Mutating a minibinder against ribosomal RNA small subunit methyltransferase J

The target is ribosomal RNA small subunit methyltransferase J from Alphaproteobacteria.

Target sequence: MDFVNGAVAHRLRFGGGRGQDIAKAMGLRGGKTPNIIDATAGLGRDSFLLASLGAQVTMIERSEKMHALLVQGMERAAAEGGELREIIGRMTLLKGDAKDLLPEVSGEAILIDPMHPPRKSSALVKLELRQVREIVGNDDDAADLVRLALRHALNRVVLKWPAKADPIQGIRPCTHQILGKTTRYDVFMTGQG

Starting binder sequence: SAEEMKALVELHMEGPGSINMWMLMMLYEQFLEENEDADEEEQKEIDEVVKMFDEALERYMSQ

Predicted starting complex, target first:
Amino acid sequence: MDFVNGAVAHRLRFGGGRGQDIAKAMGLRGGKTPNIIDATAGLGRDSFLLASLGAQVTMIERSEKMHALLVQGMERAAAEGGELREIIGRMTLLKGDAKDLLPEVSGEAILIDPMHPPRKSSALVKLELRQVREIVGNDDDAADLVRLALRHALNRVVLKWPAKADPIQGIRPCTHQILGKTTRYDVFMTGQG
Amino acid sequence: SAEEMKALVELHMEGPGSINMWMLMMLYEQFLEENEDADEEEQKEIDEVVKMFDEALERYMSQ
């Protein structure tokens, strides 16, 4: 069983090339491993990837069901030892609302992903849609969360956005963008470097 | 791939010591994102994966 879970972990870390874009957006270039806050953790796929690259990641999750799923899965992965234990050791899970927790936590880069989960899976939609609505219910709520994050991030806020969509309304222009095929990372530098 | 996802779901359903469900859920989410633009023929394979995985996930979440 360890071999199969190791193969799954490898695909999560190296499949698709998505890791290069998010790492660049979050500031992991040049061997830097920033302290990251994932304000909209969900299943933690982005957090797992970033932790696998060496970053310390604080995950915020409001949903009790999702939080329990994450706790159990992360504990089981850490128990396998090796690199999985090291990756999980860089991940910290907080239960609560991002609006309440962002003023209380310190991070160099804050990641916000207001996008809905893939629509093809009714089970994932049910699980993740509840989380999105509780944290970021619509475009105005997403903008409010981004504005809050801009006040607390030491280096940057990174917003996951649809690649071809207009910029989020009600926010200053982003500093730069990392373009992928379907996903765009709008990077808002906050001045500390 | 669709074939790999079906195999992973089947392996999970076959017995104790199965795949870490959290990690499998993350891989499934990744698979769905990678296949958002599938054509009609590819979509049939993806729909089979979705049916299998959603049934497995719902059973897992319901305890």

All structures and outcomes here are computed predictions, and none has been tested by experiment.

The first round mutates the binder's glutamate 33 to aspartate, and modelled binding holds steady. The shorter acid still forms a salt bridge from helix 2 to target Arg45. The starting design remains the incumbent, the best design so far, on which each new mutation is made.

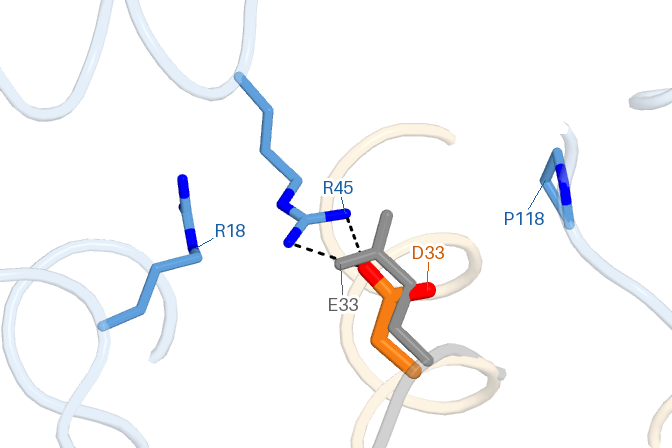
Glutamate 33 to aspartate, with the old side chain gray, the new one orange, and target Arg18, Arg45 and Pro118 blue. In every panel, a dashed line is a polar contact in that particular model; the description keeps to bonds found in a majority of the models.

Mutating tyrosine 28 to phenylalanine and glutamate 29 to glutamine is expected to leave binding about as it is. On helix 2, Phe28 still touches target Ser121 but loses the hydrogen bond to it and the contact with target Leu124. Gln29 gives up the salt bridge to target Arg45 and keeps only target Leu43. New packing elsewhere may compensate.

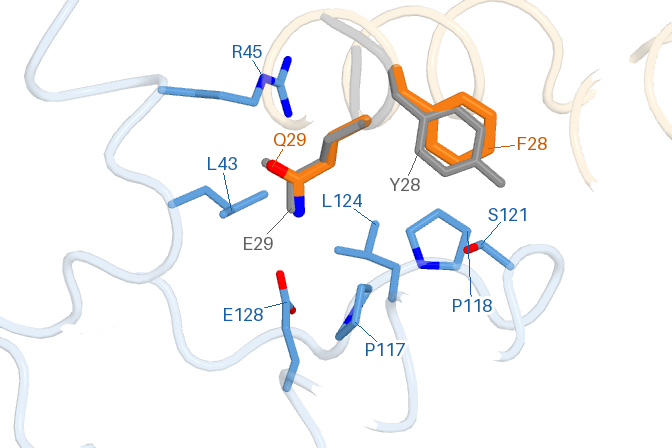
Tyrosine 28 to phenylalanine and glutamate 29 to glutamine, near target Leu43, Arg45, Ser121 and Leu124.

The glutamate 33 to glutamine variant is predicted to bind on par with the incumbent. A hydrogen bond replaces the salt bridge to target Arg45, suggesting that a neutral polar partner is enough here.

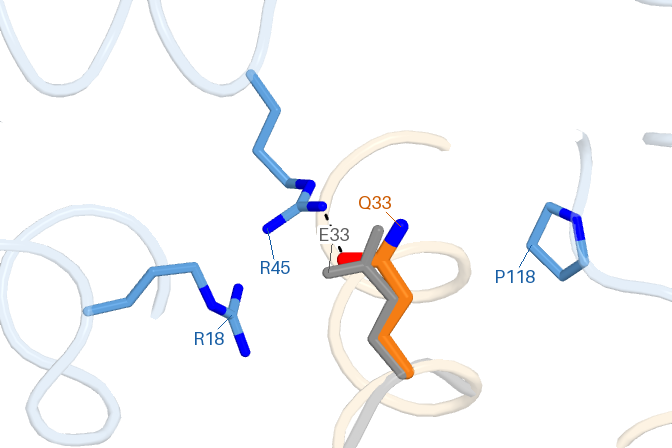
Glutamate 33 to glutamine, near target Arg18, Arg45 and Pro118.

In silico, mutating isoleucine 46 to valine should not alter affinity. This helix 3 position has no stable target contact beforehand, and the valine only grazes target Lys120.

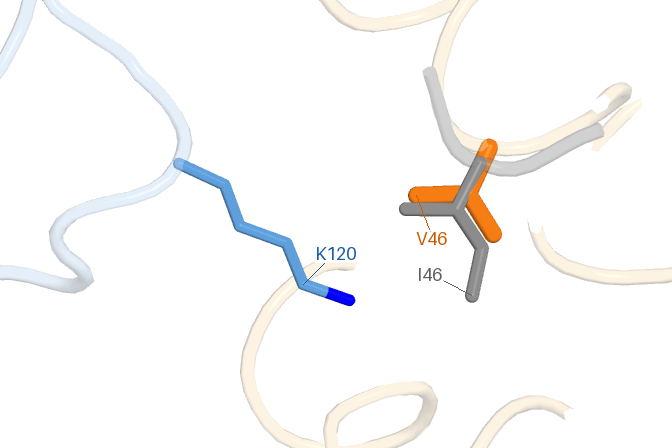
Isoleucine 46 to valine, near target Lys120.

The next round tries methionine 23 to glutamate, and predicted binding drops. Met23, on helix 2, rests against target Ala9 and Leu12, whereas the glutamate touches Val8 instead. Binder Leu8, Ile19 and Asn20 also lose contacts with that target helix. A charge is probably costly on such a nonpolar patch, and the incumbent stays.

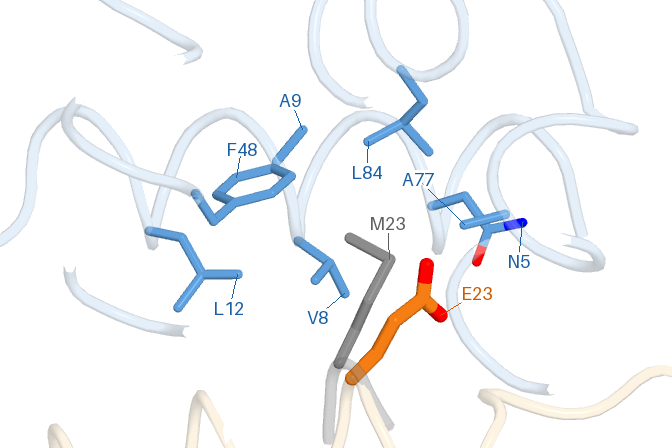
Methionine 23 to glutamate, near target Val8, Ala9 and Leu12.

Mutating methionine 25 to alanine is expected to improve binding. Met25, on helix 2, lies against target Leu43 and Leu69. Alanine keeps the first contact, while binder Met21, Trp22 and Met61 take up the second. Removing bulk may let these residues settle against the target. Ala25 is carried forward.

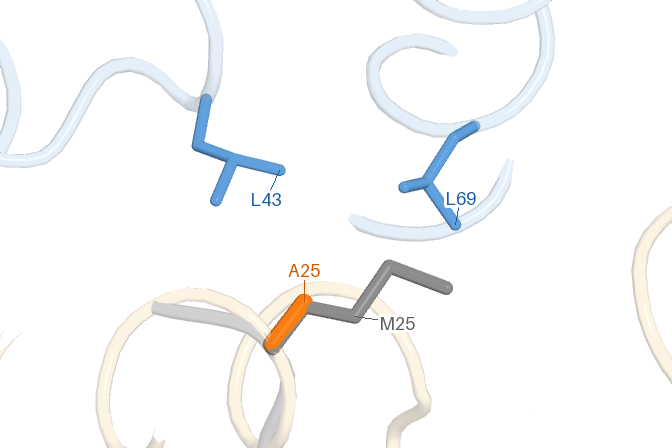
Methionine 25 to alanine, near target Leu43 and Leu69.

The variant combining leucine 11 to valine with glutamate 29 to aspartate is predicted to bind about as well as the new incumbent. On helix 1, Val11 no longer reaches target Val4. Asp29 keeps the salt bridge to target Arg45, adds Leu124 and avoids the like charge of target Glu128. The mutations may offset each other, or both may matter little.

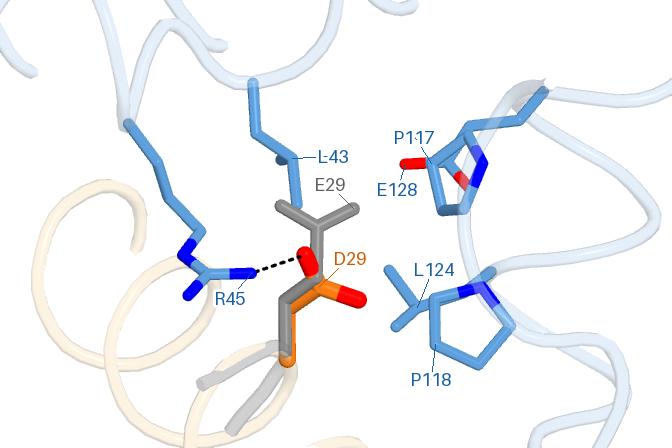
Glutamate 29 to aspartate, near target Leu43, Arg45, Leu124 and Glu128.

Computed affinity is essentially unaltered by glutamate 29 to glutamine with valine 50 to alanine. Gln29 still lies against target Leu43 and Arg45, shedding both the attraction to Arg45 and the repulsion from Glu128, which may roughly cancel. Position 50, on helix 3, only brushes target Lys120 either way.

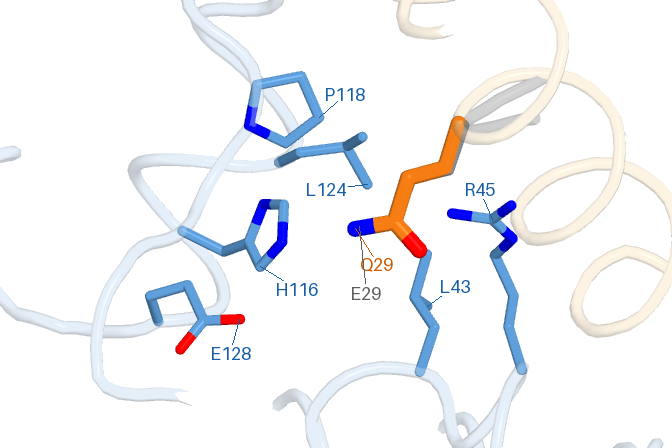
Glutamate 29 to glutamine, near target Leu43, Arg45 and Glu128.

Isoleucine 46 to valine is tried again, now alongside Ala25, and modelled binding holds steady. Neither side chain makes lasting contact with the target.

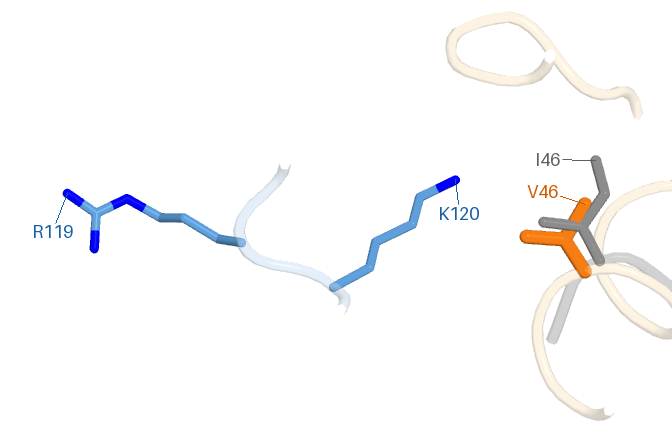
Isoleucine 46 to valine, near target Arg119 and Lys120.

Mutating tyrosine 28 to methionine and leucine 57 to methionine is expected to leave binding much the same. Position 28 lets go of target Ser121 and Leu124, while position 57, on helix 3, keeps target Ala123 and adds Leu69 and Leu127. The gain may balance the loss, but this round cannot separate them.

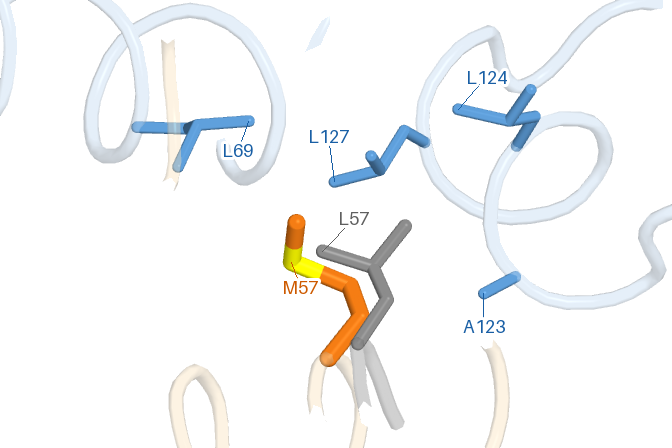
Leucine 57 to methionine, near target Leu69, Ala123, Leu124 and Leu127.

The glutamate 36 to valine variant is predicted to match the incumbent in binding. This loop glutamate only skims target Thr182, so little seems lost when valine makes no stable contact.

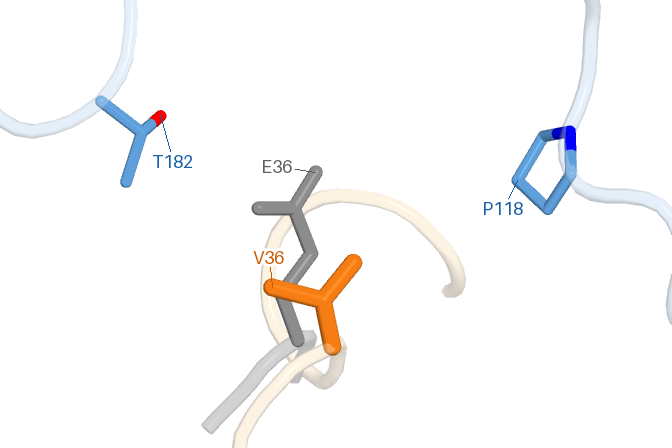
Glutamate 36 to valine, near target Pro118 and Thr182.

In silico, isoleucine 19 to tyrosine with leucine 27 to tyrosine should not shift affinity. Loop residue 19 loses target Val4 but keeps its backbone hydrogen bond to target Arg76. On helix 2, Tyr27 retains target Val8 and trades Leu12 for packing and a hydrogen bond with Arg11.

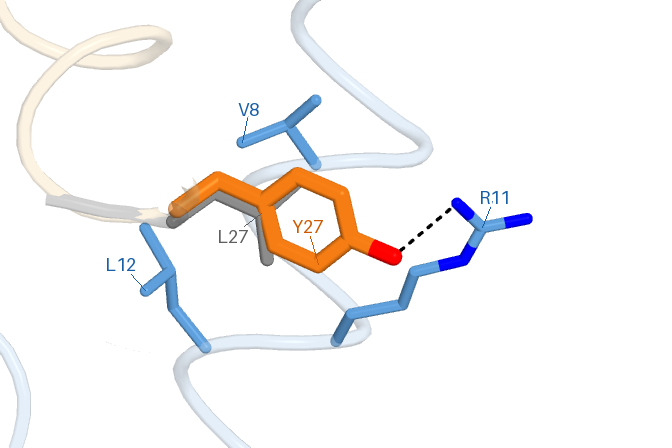
Leucine 27 to tyrosine, near target Val8, Arg11 and Leu12.

The next round tries histidine 12 to glutamate, and predicted binding rises. Neither residue at this helix 1 position holds a target contact, so the cause is unclear. The effect may be indirect, since binder Ser18 and Asn20 gain contacts with target Arg76, and binder Asp54 gains a hydrogen bond to the backbone of target Ala123. Glu12 joins the incumbent.

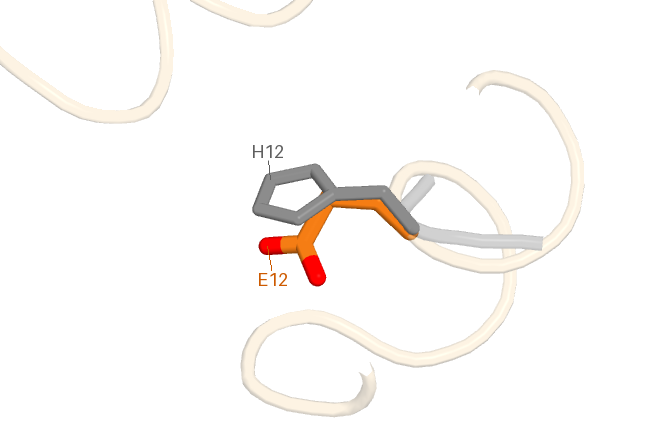
Histidine 12 to glutamate, with no target residue close enough to draw.

Mutating tryptophan 22 to lysine and alanine 25 to glycine is expected to weaken binding greatly. Trp22, on helix 2, fills a largely nonpolar pocket that includes target Phe48, Leu70, Met74, Ile88 and Met91, and it hydrogen bonds to the backbone of target Leu43. The variant cannot be placed reliably on the target, so its contacts are unknown. Burying a charge and loosening the helix with glycine could both contribute.

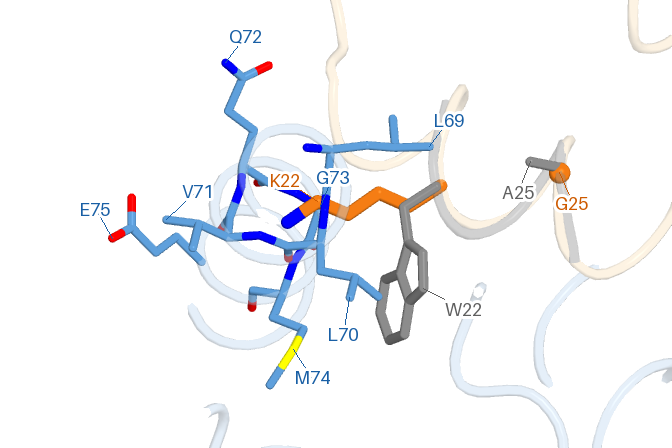
Tryptophan 22 to lysine and alanine 25 to glycine, laid onto the incumbent's pose near target Leu69, Leu70, Gly73 and Met74.

The tryptophan 22 to valine variant is predicted to bind far more weakly than the incumbent. Valine touches target Leu69, Leu70 and Gly73 but misses the rest of the pocket and loses the hydrogen bond. This single mutation suggests that nonpolar character is not enough without the reach, and perhaps the ring NH, of tryptophan. Trp22 stays.

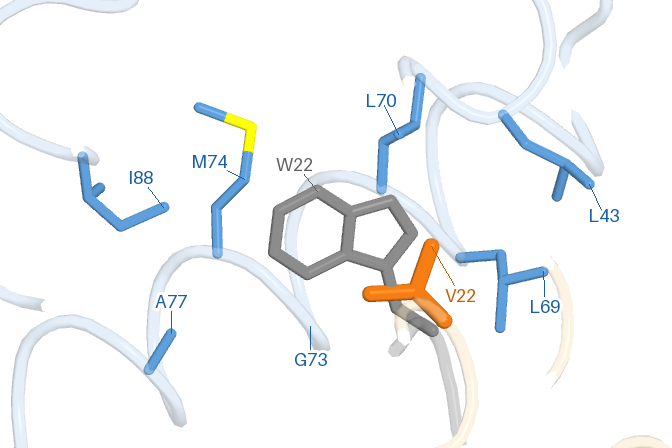
Tryptophan 22 to valine, near target Leu43, Leu70, Met74 and Ile88.

In silico, methionine 13 to leucine with methionine 23 to tryptophan should raise affinity. The incumbent's Met23 touches only target Ala9, whereas Trp23 also covers target Asn5, Leu12, Phe48, Ala77 and Leu84. Position 13, on helix 1, has no stable target contact before or after. The broad ring is the likelier cause, though no variant isolates it. Both mutations are carried forward.

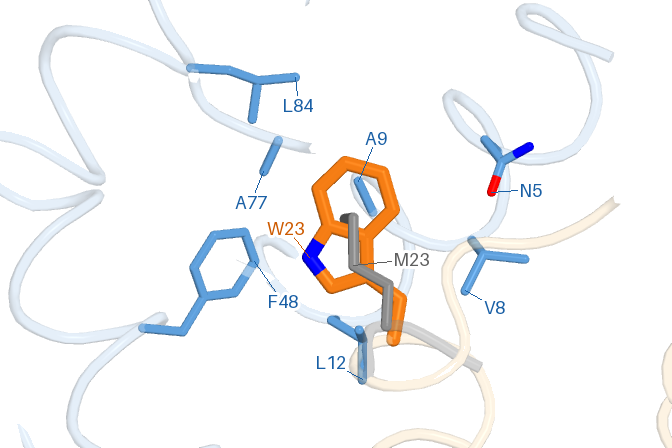
Methionine 23 to tryptophan, near target Asn5, Ala9, Leu12, Phe48, Ala77 and Leu84.

Serine 18 to proline is tried next, and modelled binding drops. In the loop, Ser18 makes backbone hydrogen bonds to target Asn5 and Arg76. Proline keeps the first and touches target Met1, but loses the second, while binder Leu11 and Ile19 leave target Val4. Its rigid ring and missing backbone NH probably suit this loop poorly, and Ser18 stays.

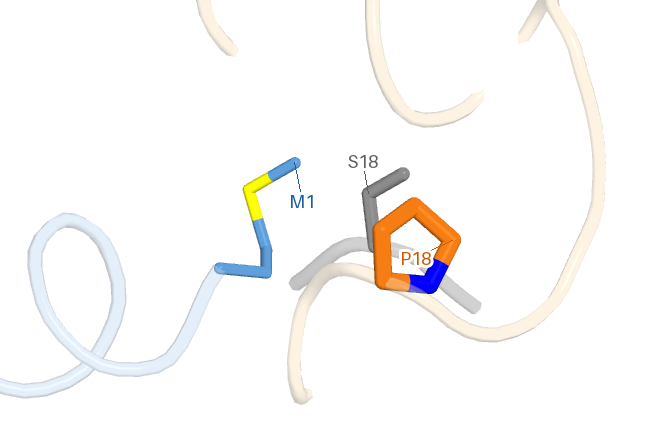
Serine 18 to proline, near target Met1.

The best design carries Glu12, Leu13, Trp23 and Ala25. It is predicted to bind far better than the start, with a confidently modelled interface.

Final binder sequence: SAEEMKALVELELEGPGSINMWWLAMLYEQFLEENEDADEEEQKEIDEVVKMFDEALERYMSQ

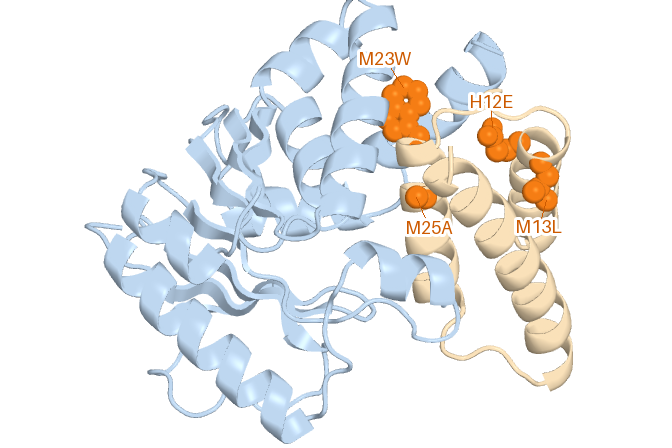
The final complex, with the target pale blue, the binder pale orange and the side chains that differ from the start as orange spheres.

Against this target, the predictions favor an interface built on helix 2. They favor tryptophan at binder position 22 for the pocket around target Met74 and Ile88, a large aromatic at 23 for the patch around target Leu12 and Phe48, and a small residue such as alanine at 25, beside target Leu43. Glutamate at 12 also helps, apparently indirectly. Binder Met26 packs against the target and Asp54 hydrogen bonds to it, but neither is varied, so their importance is untested.

Binder positions 29 and 33, facing target Arg45, accept either acid or glutamine, and positions 36 and 46 seem to matter little. The predictions argue against shrinking Trp22, pairing lysine at 22 with glycine at 25, placing an acid at 23, or putting proline at 18, where the loop's backbone bonds to target Asn5 and Arg76.